# Substitutions in a minibinder against a tetratricopeptide repeat protein

The target, a tetratricopeptide repeat protein from Gloeocapsopsis: MLNEQAKLAKIVNSLQEIDRCNQTIQLDPSSAIAYYNRAQTYERLGEKAAAIADYNQAIRLNTNYTEAYYNRGLAYVDLGHKKQALQDFRAAAKLFFAKGDIENYQTAKSLCQEIHQLKTLNNDNNSSPIVENMFSATVN

The starting binder, 76 residues long: MTLEERLEALFATGDKSPETIEKMLRLIIAQRKEARVLEAAIIANPGSGNAEARRRRLSRDRARIRGEIFRVRAML

A model of the two together, with the target as the first chain:
């Protein structure tokens, strides 16, 4: 059982991490990395919609931001937005291949195939724990 | 009462119980969400006649929220 003080301190730490990202963005609104980092923080907080909005900005500022495409795809899967996830995994795969990162290219391609094969369920369904193991792979 | 006014009322009680601190954090999180809505509006229409005023408001709101987080941290 978590200590209530420790749980509240973790929330404060996460809010301060977001605030540091906000300050970085304010100083340099063209920093794709700053938006990407804030998106990662929102992912850890479980705020998928906020994370996706920041991935959108990171990609707008750097259209070749491979990790932003990949991780936005994962967030779209969690929200049940399979078409958008497929588009993002294909973009990430193309960029991984261009970089010579064959291992992550194959991972992104496998995610595309798994989503295609498993999407026969209702497209409006937002809960999809069935594919959770497939999406536990990490991207550096 | 605004979210800011509600939070100040909780600070004024002097109550440092985990329950009251959690209420404070929920109010801070709600203010942060409002600031993100404003940021999204700025991004969507950066050339509007009110864009500079909205950027200044966002900056003020975020500075206020930063101070609120610091005050709650000091209570832990």
């Amino acid at each position: 059982m978590l200590n209530e003080q420790a749980k509240l301190a973790k929330i404060v730490n996460s809010l301060q991490e977001i605030d540091r990202c906000n300050q970085t963005i304010q100083l340099d609104p063209s920093s794709a990395i700053a938006y990407y980092n804030r998106a990662q923080t929102y992912e850890r907080l479980g705020e998928k919609a906020a994370a996706i909005a920041d991935y959108n900005q990171a990609i707008r500022l750097n259209t070749n931001y491979t990790e932003a495409y990949y991780n936005r795809g994962l967030a779209y899967v969690d929200l049940g937005h399979k078409k958008q996830a497929l588009q993002d995994f294909r973009a990430a795969a193309k960029l991984f291949f261009a970089k010579g990162d064959i291992e992550n290219y194959q991972t992104a391609k496998s995610l595309c195939q798994e989503i295609h094969q498993l999407k026969t369920l209702n497209n409006d369904n937002n809960s999809s724990p069935i594919v959770e193991n497939m999406f536990s792979a990490t991207v550096n | 009462m605004t979210l800011e006014e509600r939070l100040e009322a909780l600070f004024a009680t002097g109550d440092k119980s985990p329950e009251t601190i959690e209420k404070m954090l929920r109010l801070i999180i709600a203010q942060r969400k409002e600031a993100r809505v404003l940021e999204a509006a700025i991004i969507a229409n950066p050339g509007s006649g009110n864009a500079e005023a909205r950027r200044r408001r966002l900056s003020r709101d975020r500075a206020r929220i930063r101070g609120e987080i610091f005050r709650v941290r000091a209570m832990l």

The site was largely helical, with a hydrophobic strip formed by target L8, I11, V12 and L15 and a more polar region including D19, R38, E47 and D54. The binder met it mainly with helices 2 and 3.

All structures and outcomes here were predicted, and none was measured. Each variant was made from the best binder so far, called the parent, and compared with it.

## 1. P18E

Binder P18, in helix 2, grazed target E4 and L8. With glutamate there, the prediction was essentially unchanged, and the parent was kept. The new side chain lay against both residues, but the closer contact brought no evident benefit.

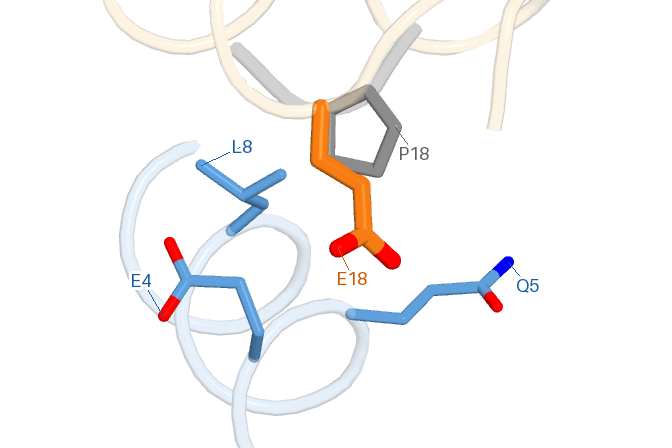
P18E beside target E4, Q5 and L8, with the old side chain gray, the new one orange and target residues blue. Only one of the repeated predictions is pictured each time, with dashes for its possible hydrogen bonds; the discussion ignores those that don't recur across predictions.

## 2. R66D

In helix 3, binder R66 rested against target D19 and Q23, forming a salt bridge with D19. Aspartate was computed to be unfavorable and was dropped. It lost the Q23 contact and set a negative charge beside D19, probably turning attraction into repulsion.

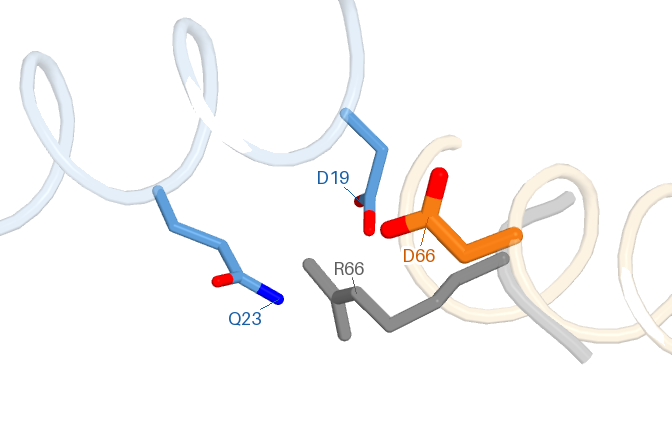
R66D with target D19 and Q23.

## 3. I28W and V72W

Binder I28 in helix 2 and V72 in helix 3 lightly touched target L15 and V12, respectively. The double tryptophan variant came out far behind in the prediction and was discarded. The model could not place it reliably. The large rings may have crowded the hydrophobic strip, though neither could be blamed individually.

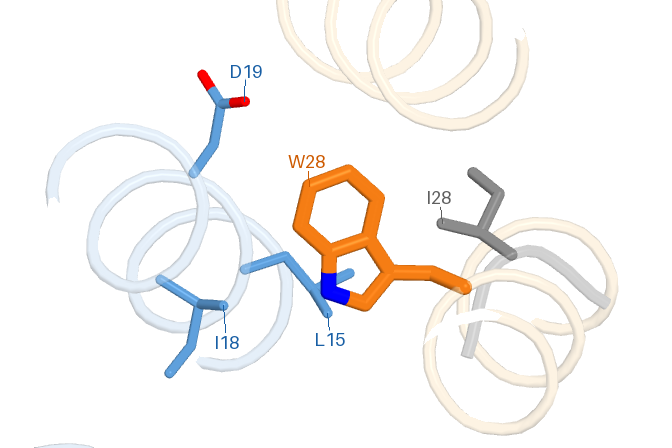
I28W, superimposed on the parent's pose, with target L15, I18 and D19.

## 4. R36V

Binder R36, in helix 2, lay against target Y42 and A50, hydrogen-bonded to the A50 backbone and paired with D54, close to the like-charged R38. Valine was about equal by the score, so the parent stayed. It only brushed Y42 and A50, and binder S59 lost its hydrogen bond to target Q26. Relief of repulsion may have offset these losses.

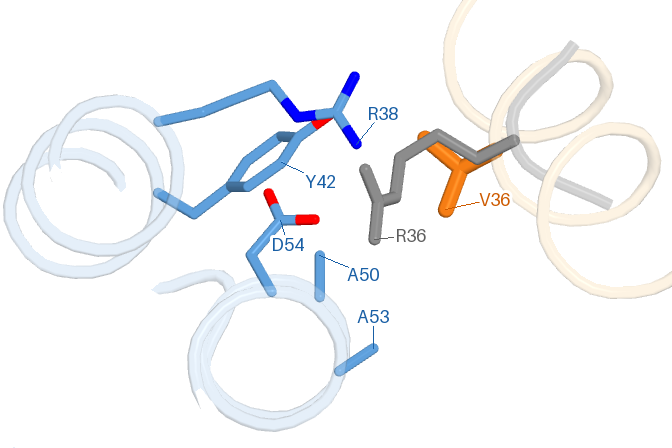
R36V among target R38, Y42, A50, A53 and D54.

## 5. S59R and I69T

On helix 3, binder S59 hydrogen-bonded to target Q26, while binder I69 packed against target L15 and Q16. The variant came out ahead in the prediction and became the parent.

R59 rested on Q26, and T69 made only glancing contact with target V12, L15, Q16 and D19. Binder R32 moved its salt bridge from target E47 to D19 and bonded to the L15 backbone, while binder R66 lost its bridge to D19. A smaller, polar residue at 69 may have suited the edge of the strip, but this variant did not separate the two substitutions.

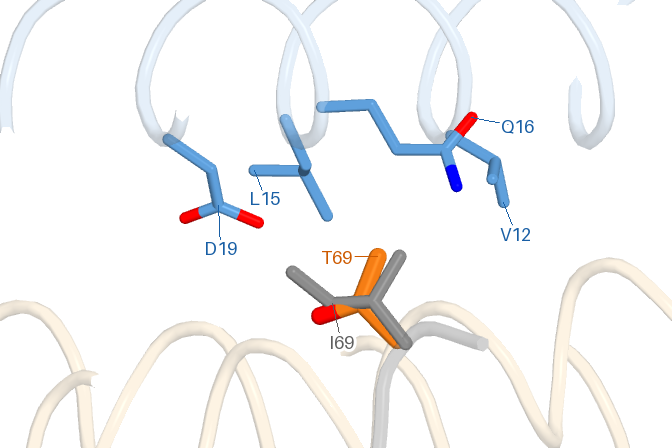
I69T with target V12, L15, Q16 and D19.

## 6. R73Q

Binder R73, in helix 3, touched target V12 and hydrogen-bonded to N13. By the model, the glutamine variant was about as likely to bind, and it was not retained. Q73 kept the V12 contact and bonded to target Q16 instead, apparently an even exchange.

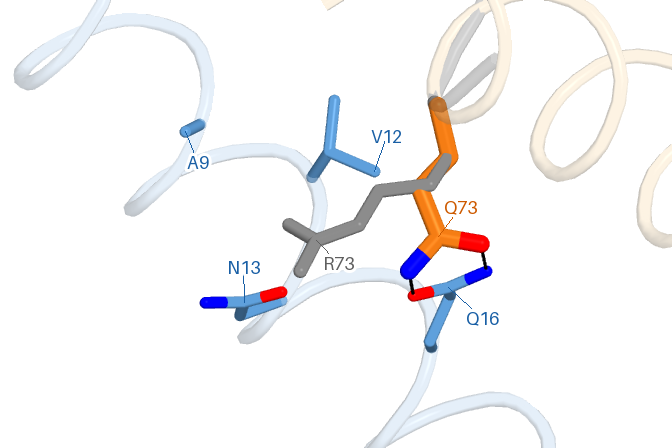
R73Q near target A9, V12, N13 and Q16.

## 7. I21Q

In helix 2, binder I21 sat against target L8. Glutamine made little computed difference, and isoleucine stayed. Q21 scarcely reached L8, suggesting that this contact was dispensable, perhaps because other binder residues also covered the leucine.

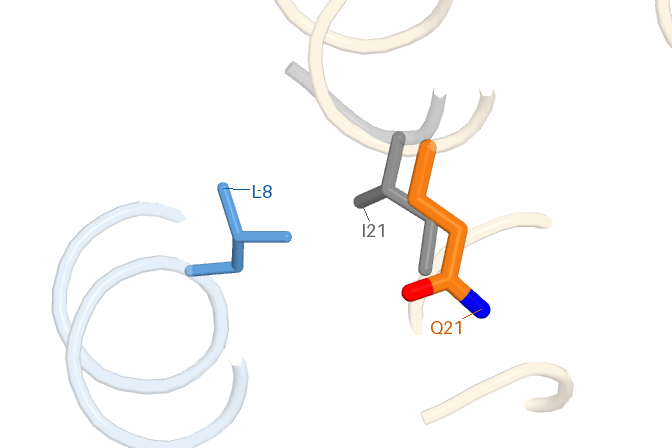
I21Q beside target L8.

## 8. R32A

Binder R32, in helix 2, lay against target L15, bonded to its backbone and paired with D19. Alanine was superior by the score, and this variant became the parent.

The A32 backbone hydrogen-bonded to target Y42. Binder I28 now packed against target L15, and binder R26 gained a salt bridge to target E47 and a hydrogen bond to the L45 backbone. Binder R36 lost packing with target Y42 and A50, as did binder I43 with target Q57. Removing a long side chain, whose charge is costly to bury, probably let helix 2 settle differently.

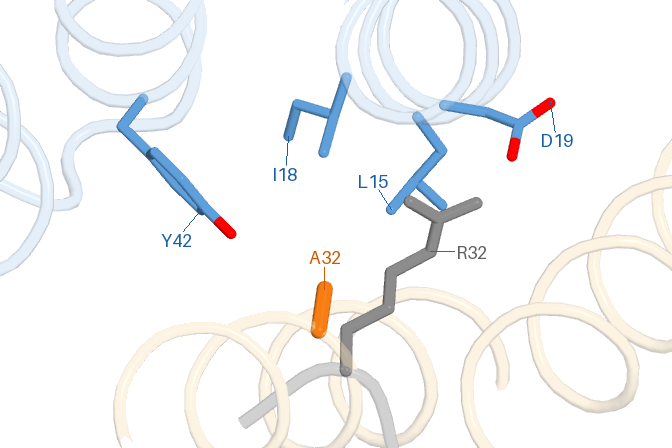
R32A with target L15, I18, D19 and Y42.

## 9. R26L and R73S

Binder R26, in helix 2, held target E47 and the L45 backbone; binder R73, in helix 3, touched target V12 and bonded to N13 and Q16. Replacing both left the prediction about level and the parent in place. L26 made no consistent contact, and S73 kept only V12. The lost polar bonds may have been worth little in competition with water.

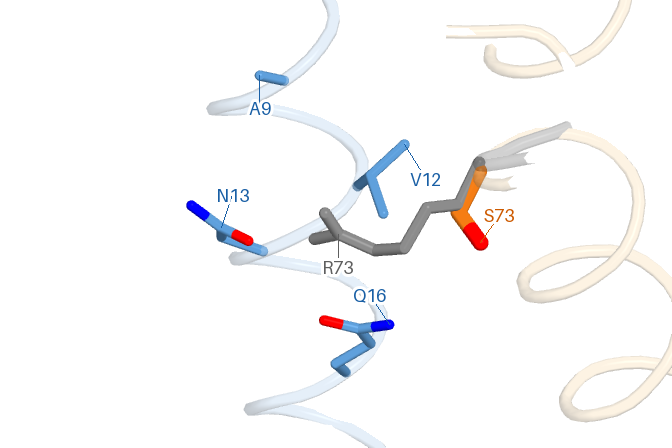
R73S near target A9, V12, N13 and Q16.

## 10. K33R

Binder K33, in helix 2, lay against target E47 in a salt bridge. Arginine was computed to be neutral and was not adopted. It preserved the bridge, as its charge would suggest. Binder R26 and A32 lost their polar bonds, perhaps offset by binder R36 reaching target Y42 and the A53 backbone, albeit near R38.

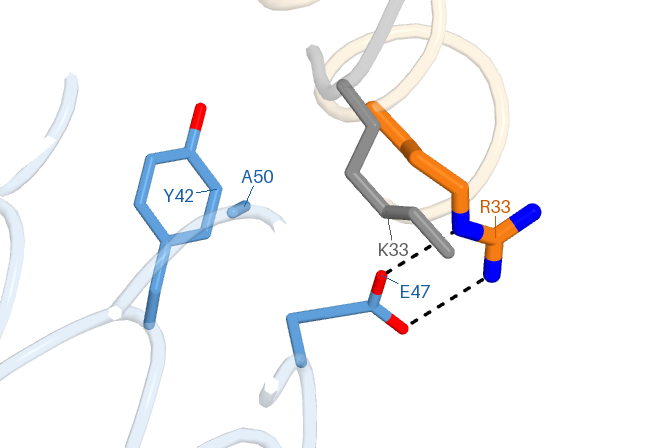
K33R with target Y42, E47 and A50.

## 11. P18V and K33F

Along helix 2, binder P18 touched target E4, and binder K33 paired with target E47. The variant roughly tied with the parent by the score and was set aside. V18 contacted target E4 and L8, and F33 lay on target A50. Binder R26 and R62 lost polar bonds, while binder R36 gained contacts with target A53 and D54. New packing may have compensated for lost charge pairs.

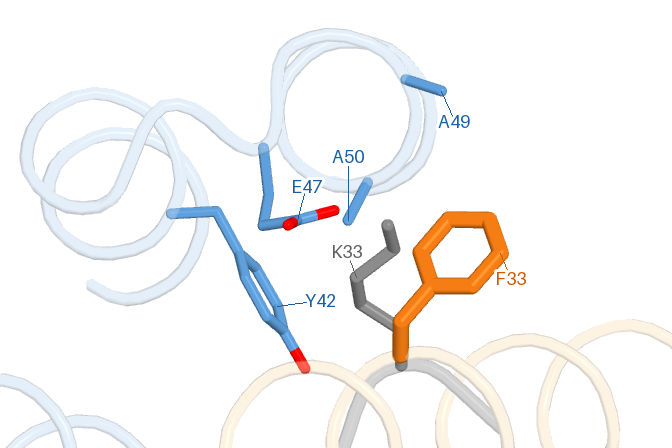
K33F among target Y42, E47, A49 and A50.

## 12. I29H and R36K

In helix 2, binder I29 nestled against target L15, L45 and E47, whereas binder R36 now only skimmed the surface around target Y42 and D54. The variant was less likely to bind, by the model, and was dropped.

H29 kept L45 and hydrogen-bonded to E47 but lost L15. K36 touched target Y42 and A50 and paired with D54, close to R38. Binder R26 and A32 lost their polar bonds. Since position 36 had earlier tolerated valine, poorer hydrophobic packing at 29 seemed the likelier cause.

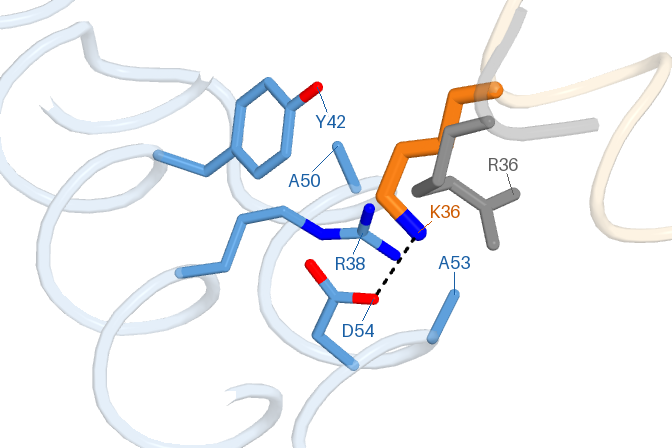
R36K among target R38, Y42, A50, A53 and D54.

## 13. E39Q and L76Y

Binder E39, in helix 2, formed a salt bridge with target R38, near D54. The binder's terminal loop residue, L76, covered target L8 and A9 and bonded through its backbone to Q5. The pair of substitutions was computed to be strongly unfavorable and was rejected. No dependable placement emerged, so contacts could not explain the result. Either the missing charge or the larger ring could have contributed.

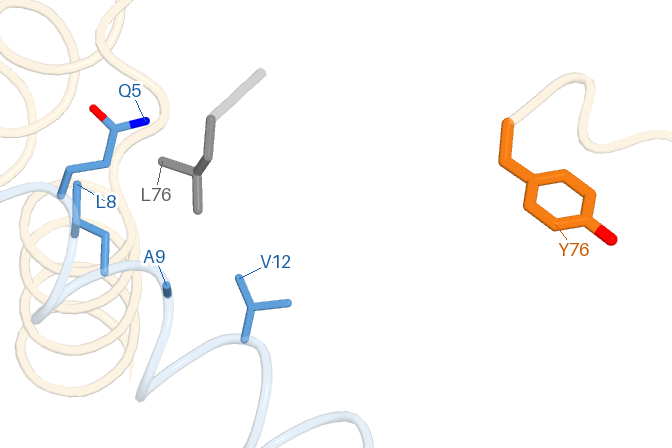
L76Y, superimposed on the parent's pose, with target Q5, L8, A9 and V12.

## 14. I29N

Binder I29, the helix 2 residue against target L15, L45 and E47, was next changed alone. Asparagine was inferior by the score, and the parent stood. N29 hydrogen-bonded to E47 and touched target F135 but left both leucines. Binder I28 also lost target L15, and binder R26 its polar bonds. As with histidine, a hydrogen bond appeared a poor substitute for hydrophobic packing.

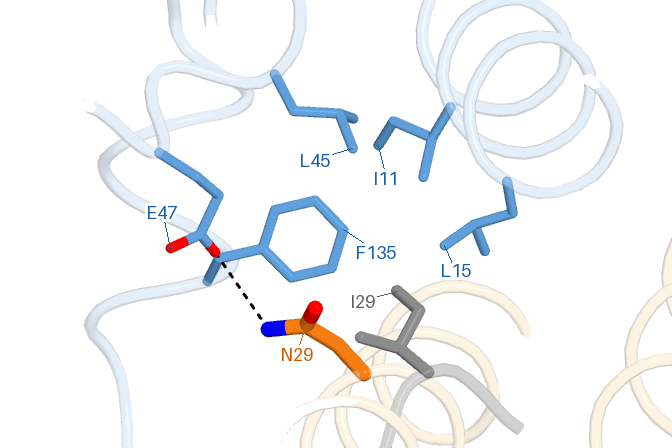
I29N with target I11, L15, L45, E47 and F135.

## 15. R59S

Binder R59, in helix 3, by now only grazed target Q26. Restoring serine hardly moved the prediction, so arginine remained. S59 had no persistent target contact. This indifference suggested that I69T had supplied the gain in variant 5, although the parent had since changed.

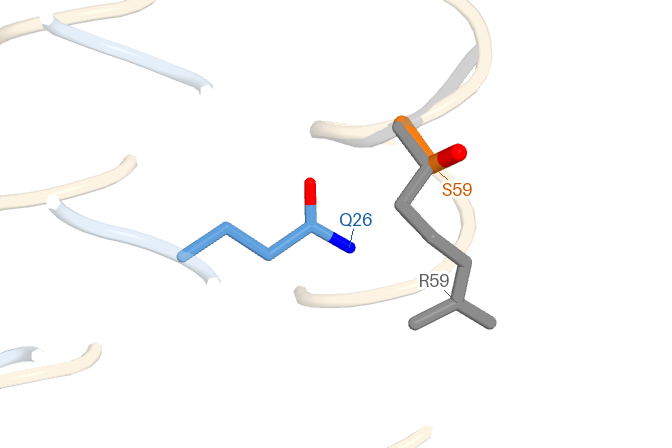
R59S beside target Q26.

## 16. I28Y and E39Y

On helix 2, binder I28 contacted target L15, and binder E39 paired with target R38. The double tyrosine variant came out behind in the prediction and was not kept. Y28 still met L15, while Y39 gave up the salt bridge and lay against target I25. Binder R26 lost its bridge to target E47, and binder R62 its hydrogen bond to target N22. Losing the charge at 39 was a plausible cause, but so was added bulk at 28.

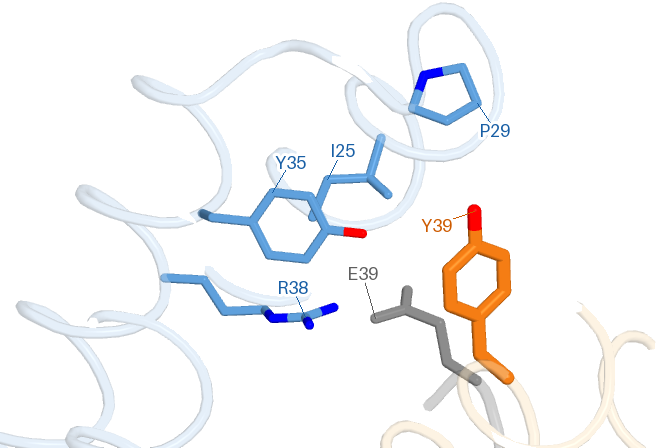
E39Y with target I25, P29, Y35 and R38.

## The final design and the target's preferences

The best design was variant 8, carrying R32A, S59R and I69T. It came out far ahead of the start in the prediction, with a confidently modelled interface.

Its sequence: MTLEERLEALFATGDKSPETIEKMLRLIIAQAKEARVLEAAIIANPGSGNAEARRRRLRRDRARIRGETFRVRAML

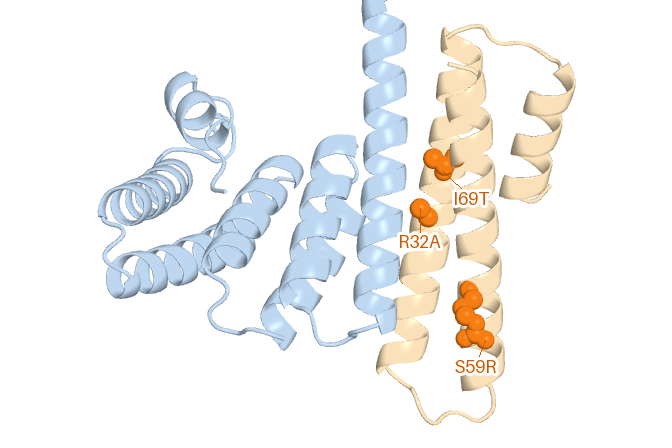
The final complex, with the target pale blue, the binder pale orange and side chains that differ from the start as orange spheres.

The predictions favored hydrophobic cover for the target's strip from L8 to L15 and for nearby L45. Binder L25, I28, I29 and L76 supplied much of it. The evidence was clearest for a nonpolar side chain at 29, while L25 was never varied. Beside target L15, smaller residues were preferred: alanine at binder position 32 and probably threonine at 69.

They also favored arginine over an acid at binder position 66, opposite target D19, and possibly an acid at 39, opposite target R38, though E39 was never changed alone. Binder positions 18, 21, 26, 33, 59 and 73 tolerated the replacements tried, and 36 accepted valine. By the model, the things to avoid were polar residues at 29, a negative charge facing target D19 and, less certainly, large aromatic rings along the hydrophobic strip at 28, 72 or 76.